# Nanobody variants against a Paragonimus dynein light chain

The target is a dynein light chain from Paragonimus, possibly a single domain of the protein. Its site comprises a helix with several acidic side chains and the extended segment at the N-terminus. The binder is a 125-residue nanobody, numbered sequentially.

Target sequence: MVTVDIRHTEMEDEMKTAAVDAATHASENFTTEKEMAAYIKSQFDKKFKPVWHCVAGRDFGSYVTHHGGHIIYFYIDDRAFLLFKTG

Starting binder: QVQLVETGGGLVQTGGSLRLSCKASGRTSSILVMGWFRQAPGKERDFVAKIRSYSGGTTYADSVKGRFTISRDNASNMVYLLMNNLKPEDTAVYYCAAYSIYTATLRFSEENAYWGQGTQVTVSS

The two are predicted to dock like this:
Amino acid sequence: MVTVDIRHTEMEDEMKTAAVDAATHASENFTTEKEMAAYIKSQFDKKFKPVWHCVAGRDFGSYVTHHGGHIIYFYIDDRAFLLFKTG
Amino acid sequence: QVQLVETGGGLVQTGGSLRLSCKASGRTSSILVMGWFRQAPGKERDFVAKIRSYSGGTTYADSVKGRFTISRDNASNMVYLLMNNLKPEDTAVYYCAAYSIYTATLRFSEENAYWGQGTQVTVSS
Repeated sequence: MVTVDIRHTEMEDEMKTAAVDAATHASENFTTEKEMAAYIKSQFDKKFKPVWHCVAGRDFGSYVTHHGGHIIYFYIDDRAFLLFKTG
Repeated sequence: QVQLVETGGGLVQTGGSLRLSCKASGRTSSILVMGWFRQAPGKERDFVAKIRSYSGGTTYADSVKGRFTISRDNASNMVYLLMNNLKPEDTAVYYCAAYSIYTATLRFSEENAYWGQGTQVTVSS
């Protein structure tokens, strides 16, 4: 049972849905947050022009500069994901 | 906000094949997962297959692995279920389902999905 909580985003439906899909897939198929973040970043670089960055973990704060419209911060259960684009 | 329409059901003999289609319309960019369930008379609705919209990952019920193939055409918002080597126990109403990022949870269950009307598949012996 997986609960998604989108805390902050500037994305439209397509990117938003793709981010949740990628993170859900990563959570099911990898055990470390580093592997999950790497997978998500890689998928977004392929699908939505580089350069993307992803942080996955628990109990972190963040403040980043990003390309407009290209940020999402969300939880899958108790794990946070920050995904954003620079360039 | 998402509407689903199934087509392709019918009567087929044991060993035969059918392809079911499901067209999604409305707010389709928010669809995270699409798939198929089936309900035989007097039974609960059972999971058949699902496909993720963006990663493309597929999952099948054990009873249909190797016989059924789910696929998706993103351009047309169509999902297909190719059913080969059909058996009488595959007889059921088949329902297309879709999960949106705006559902309360991302469980692939009846309570959190948009549903089509169903299409009857009957496999004669």

All structures, and all verdicts on whether binding rises, falls or holds, come from computation rather than measurement. Each candidate is built on and compared with the incumbent, the best design so far. Swaps always refer to the binder.

## 1. I31F/R107P

Ile31 in CDR1 grazes target Thr17, and Arg107 in CDR3 grazes target Met1. The predicted outcome is essentially no change in affinity. Phe31 stays marginal and Pro107 only brushes Met1 and Thr3, suggesting that both positions are peripheral. The starting design remains the incumbent.

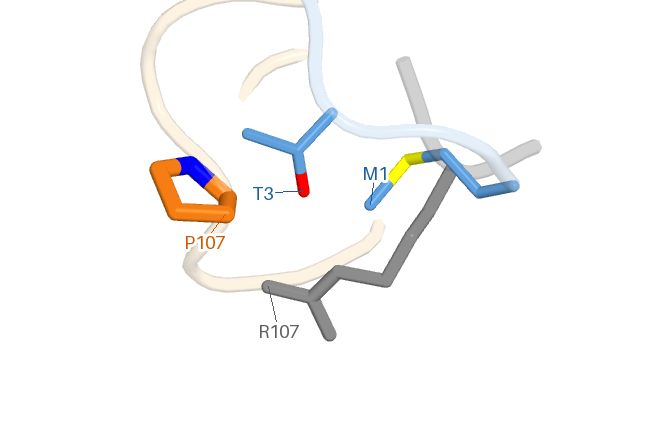
R107P near target Met1 and Thr3, with the old binder overlaid on the new pose (old side chain gray, new orange, target residues blue). The close-ups each come from a single predicted structure, whose polar contacts are dashed; the text goes by what most predictions agree on, which may be fewer bonds.

## 2. S55N/Y102S

Ser55 in CDR2 makes two hydrogen bonds to target Asp21, one involving backbone. Tyr102 in CDR3 hydrogen-bonds to target Asp13 and Lys16. For this variant, predicted affinity declines sharply, and the incumbent stays. The complex cannot be modelled reliably. Disturbing two polar anchors at once may be responsible, but their effects cannot be separated.

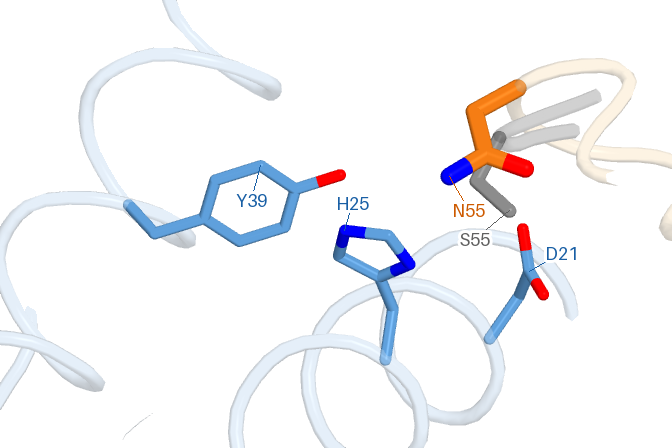
S55N overlaid on the earlier pose, with target Asp21, His25 and Tyr39.

## 3. R52V

Arg52 in CDR2 lies against target Thr24 and forms a salt bridge with Glu28. What R52V produces in the model is weaker binding. Val52 contacts only Asp21 and is probably too short to cover the helix as far as Thr24. The swap is dropped.

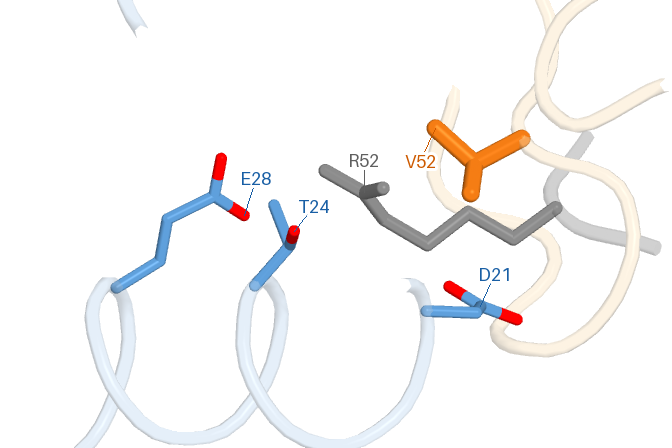
R52V with target Asp21, Thr24 and Glu28.

## 4. L32F/Y102L

Leu32 in CDR1 rests on target Thr17, Val20 and Asp21, while Tyr102 bonds to Asp13 and Lys16. If both swaps are made, the binder is predicted to bind worse. Phe32 keeps the same partners, but Leu102 cannot form side-chain hydrogen bonds and merely skims Asp13.

The pose shifts, giving binder Lys50 a salt bridge to target Glu28 and binder Arg52 a hydrogen bond to Thr24 and contact with His25. These gains apparently fail to offset the lost bonds, the added bulk at position 32, or both. Neither swap is kept.

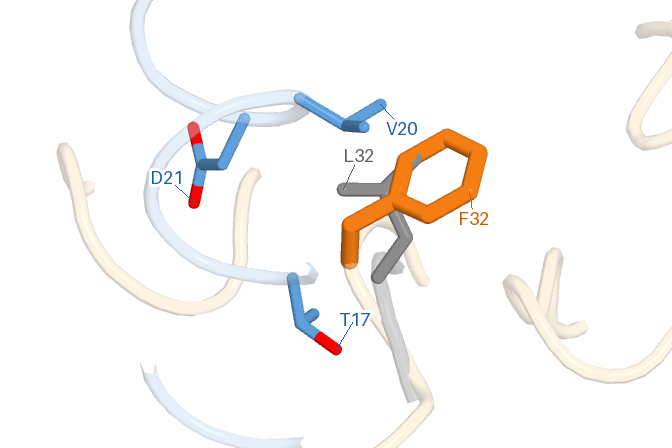
L32F with target Thr17, Val20 and Asp21.

## 5. R52Y

This swap replaces the arginine that contacts target Thr24 and pairs with Glu28. With R52Y, the binder may well bind more avidly, according to the prediction. Tyr52 spans Asp21 and Thr24, and binder Ser53 gains a backbone hydrogen bond to Asp21. A broad ring covering the helix seems to be worth more than the salt bridge. This candidate becomes the incumbent.

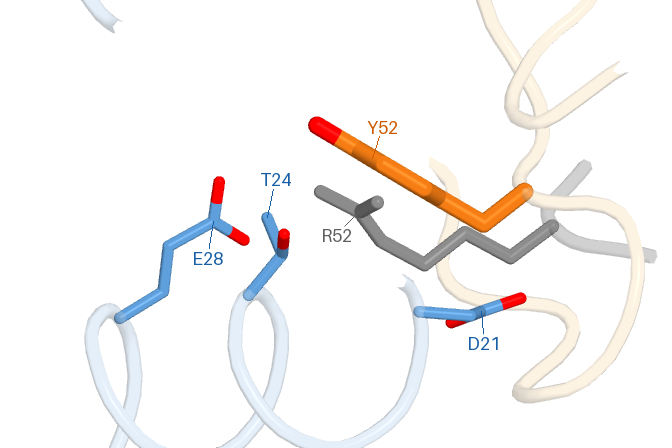
R52Y with target Asp21, Thr24 and Glu28.

## 6. T105Y/L106F

In CDR3, Thr105 contacts target Met1, while Leu106 lies against Val2 and Val4 and shares a backbone hydrogen bond with Val2. The computed reading is probably no real difference in affinity. Tyr105 only brushes Val2 and Thr3, and Phe106 retains the backbone bond and the Val4 contact. The larger rings appear to add little, and the incumbent stands.

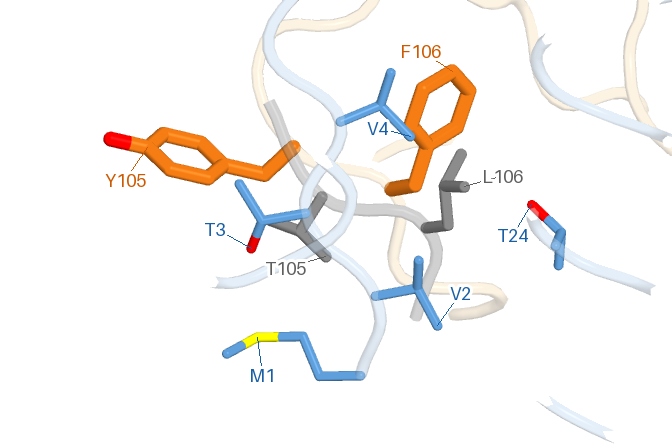
T105Y/L106F with target Met1, Val2, Thr3, Val4 and Thr24.

## 7. R107D

Binder Arg107 now rests against target Met1. The predicted outcome of reversing its charge is about the same affinity. Asp107 keeps that contact, and binder Ser30 gains one with target Asp13. Charge at position 107 seems unimportant in this pose, and the swap is not retained.

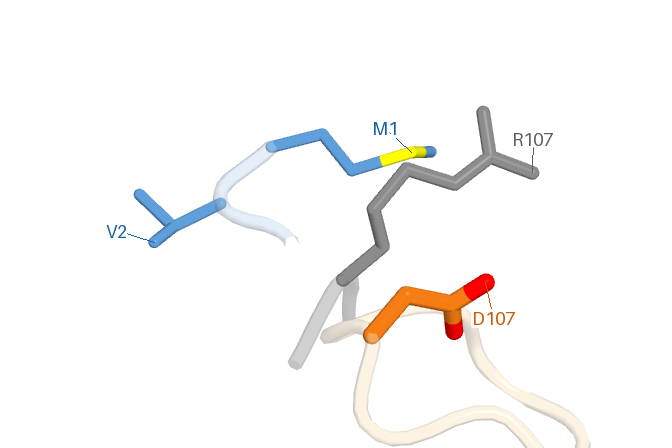
R107D with target Met1 and Val2, the old binder overlaid on the new pose.

## 8. S29L

Ser29 in CDR1 touches target Asp13 and makes a backbone hydrogen bond to Thr17. For the S29L variant, predicted affinity improves. Leu29 preserves both interactions and also reaches Glu14. The leucine probably covers the nonpolar stems of these acidic side chains, which serine is too small to do. S29L joins the incumbent.

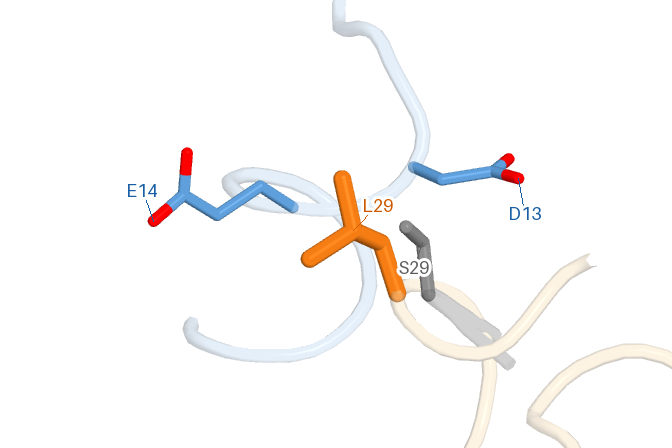
S29L with target Asp13 and Glu14.

## 9. Y52D

Binder Tyr52 covers target Asp21 and Thr24. What Y52D produces is much weaker predicted binding, with no dependable model of the complex. Aspartate removes the ring and would put a negative charge near Asp21 and Glu28, so lost coverage and repulsion are both plausible causes. Tyr52 stays.

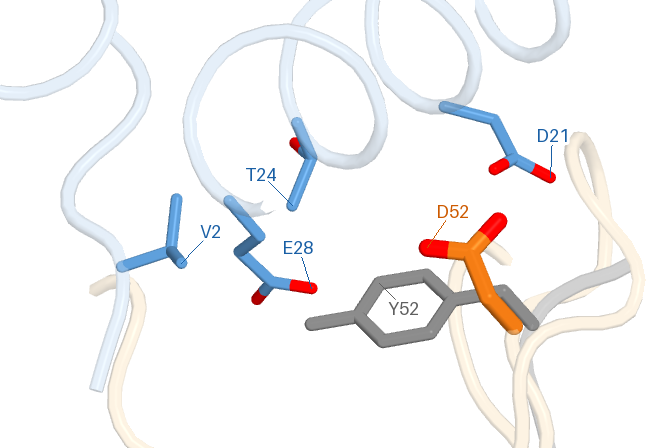
Y52D overlaid on the earlier pose, with target Val2, Asp21, Thr24 and Glu28.

## 10. L106I/F108L

In the current incumbent, neither Leu106 nor Phe108 of CDR3 holds a steady target contact. If both are swapped, the binder is expected to bind better. Three backbone-to-backbone hydrogen bonds appear: binder Ala104 with target Ile6, Ile106 with Val4, and Leu108 with Val2. Leu108 also nestles against Val2, and binder Thr105 hydrogen-bonds to target Asp5.

This alternating pattern suggests antiparallel strand pairing, which isoleucine's β-branched side chain may favor, although neither swap is isolated. The pairing apparently outweighs several costs: Tyr102 loses its bonds to target Asp13 and Lys16, Leu29 leaves Asp13, and binder Arg27 approaches the like-charged Lys16. Both swaps carry forward.

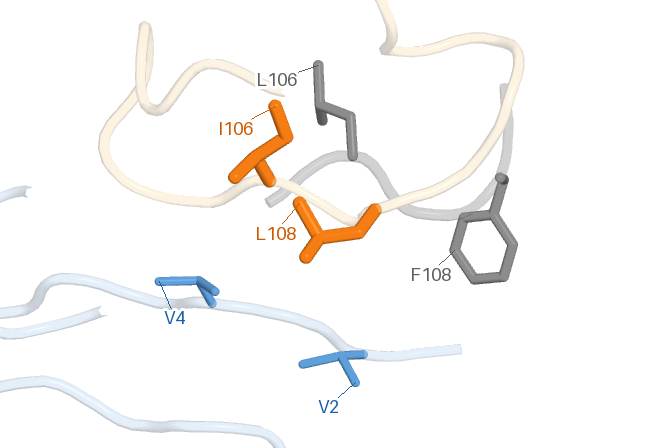
L106I/F108L with target Val2 and Val4.

## 11. V33I/E110P

Neither Val33 in CDR1 nor Glu110 in CDR3 contacts the target consistently. With these swaps, the modelled binder may well bind more avidly. Ile33 still has no steady contact and Pro110 only grazes target Met1. Binder Leu108 gains contact with Val4, while Arg107 loosens from Met1. Proline may stiffen the loop or isoleucine may support it, but the contacts do not settle the cause. The pair enters the incumbent.

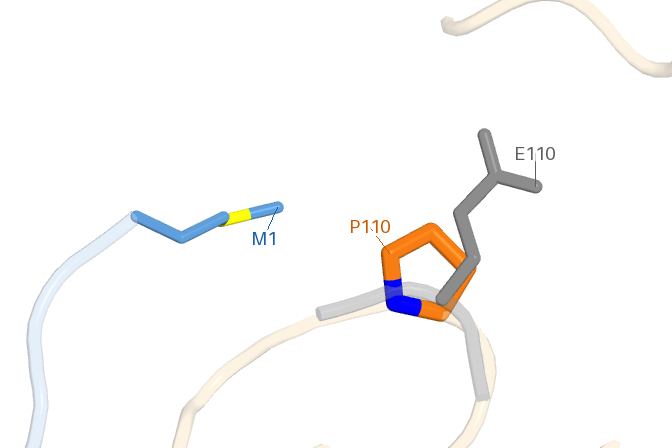
E110P with target Met1.

## 12. A104L/R107D

Binder Ala104 pairs through its backbone with target Ile6, and Arg107 skims Met1, Val2 and Thr3. The computed reading is a probable loss in affinity. Leu104 keeps the backbone bond and adds side-chain contact with Ile6, and Asp107 meets Met1. However, binder Leu108 loses Val4, so packing at one end of the strand may come at the other's expense. The incumbent is unchanged.

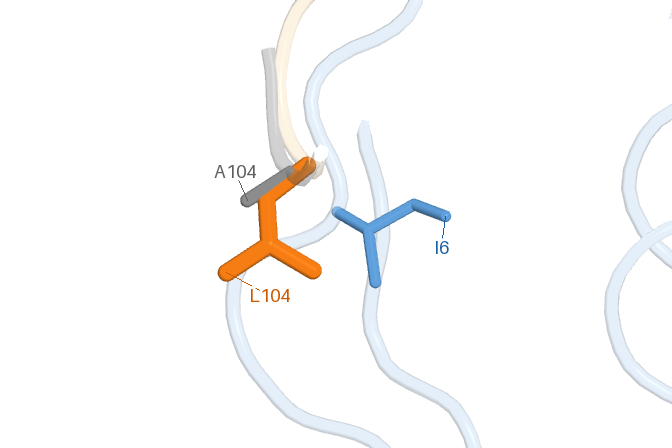
A104L with target Ile6.

## 13. A104L/N112S

Ala104 supplies the backbone bond to target Ile6, whereas Asn112, also in CDR3, has no steady target contact. The predicted outcome is a loss of affinity. Leu104 lies against Ile6, Ser112 makes no lasting contact, and binder Ile101 gains target Lys16. Thr105 loses its packing against Asp5 and Leu108 against Val4, which suggests a less snug strand. Both swaps are discarded.

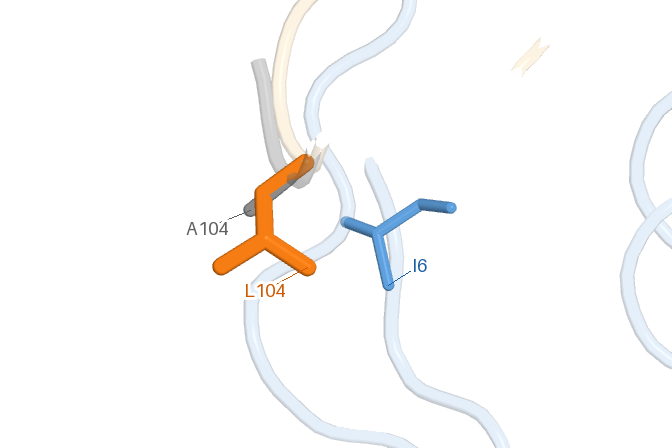
A104L with target Ile6.

## 14. Y99A

Tyr99 in CDR3 makes no steady contact with the target. For the Y99A variant, predicted affinity declines. Ala99 makes none either, but binder Ile101 settles against target Lys16, Thr17 and Val20, while Ala104 loses its bond to Ile6 and Thr105 loses Asp5. The tyrosine probably braces the loop for strand pairing, and it is retained.

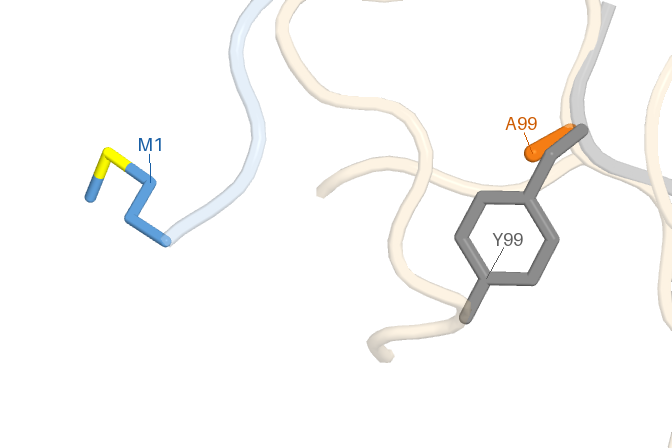
Y99A with target Met1.

## 15. S30N/R107A

Ser30 in CDR1 touches target Asp13, and Arg107 lightly brushes the target's first three residues. What this pair produces is essentially unaltered predicted binding. Asn30 keeps the Asp13 contact and Ala107 rests on Met1, suggesting that neither original side chain is critical. The incumbent stays.

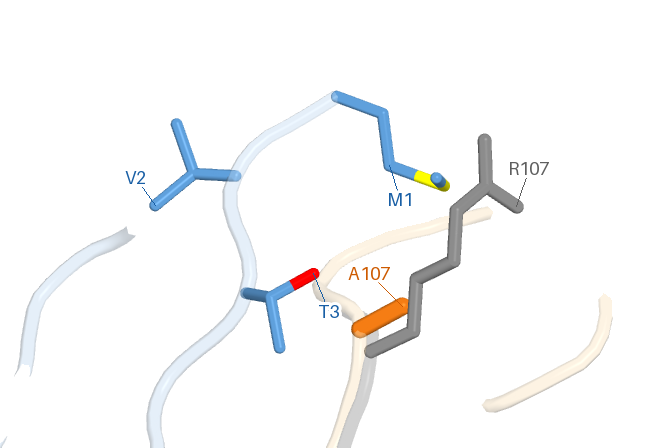
R107A with target Met1, Val2 and Thr3.

## 16. A104L

Binder Ala104, backbone-bonded to target Ile6, is here swapped alone. If A104L is made, the binder is expected to bind about equally well. Leu104 keeps the bond and adds contact with Ile6 to no evident benefit, so it is not adopted. The losses in candidates 12 and 13 therefore probably involve the accompanying swaps or the combinations.

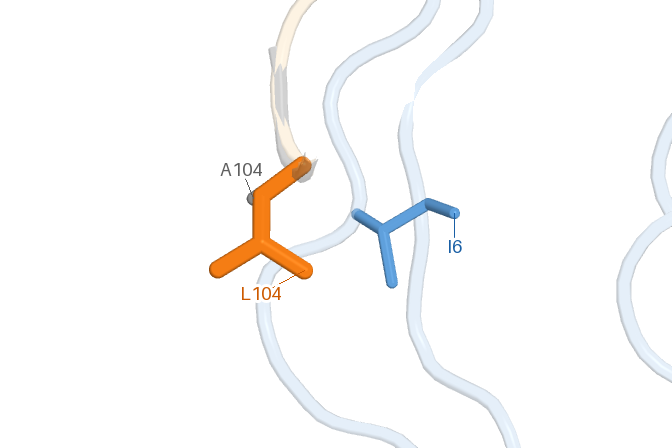
A104L with target Ile6.

## Final design

The overall best is candidate 11, carrying S29L/V33I/R52Y/L106I/F108L/E110P. It is predicted to bind far better than the starting design, and its interface is modelled with confidence.

Final binder: QVQLVETGGGLVQTGGSLRLSCKASGRTLSILIMGWFRQAPGKERDFVAKIYSYSGGTTYADSVKGRFTISRDNASNMVYLLMNNLKPEDTAVYYCAAYSIYTATIRLSPENAYWGQGTQVTVSS

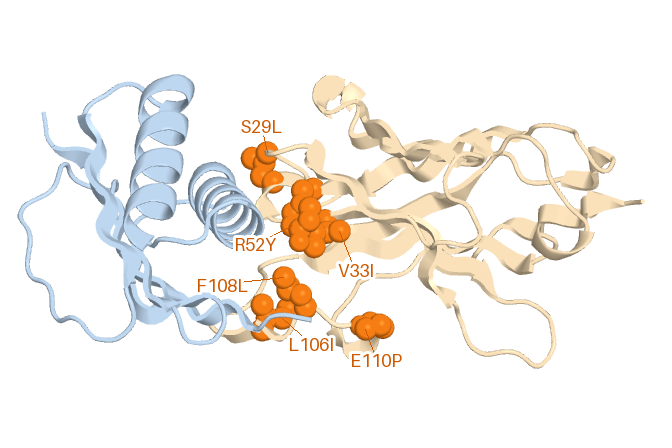
The final complex, with the target pale blue, the binder pale orange and side chains that differ from the start as orange spheres.

## What the target favors

Along the target helix, the predictions favor broad coverage combined with polar anchors. Binder position 52 does best with tyrosine over Asp21 and Thr24, and position 29 with leucine against Glu14. Leu32 and Tyr54 cover the surface around Thr17 and Asp21, Ser55 hydrogen-bonds to Asp21, and Arg27 forms a salt bridge with Asp13, although none of these four is tested alone.

At the target's N-terminus, the predictions favor backbone pairing of binder positions 104, 106 and 108 with Ile6, Val4 and Val2. Alanine suffices at 104, while Ile106 and Leu108 work as a pair and Thr105 offers a hydrogen bond to Asp5. Tyr99 and the Ile33/Pro110 combination appear to help indirectly. Position 107 tolerates varied side chains in most combinations tried.

The predictions argue against a short or acidic residue at 52, removal of the ring at 99, and A104L combined with R107D or N112S. They also disfavor the two double swaps that remove Tyr102 while it still bonds to the helix. Above all, they disfavor added contacts that come at the cost of the strand pairing.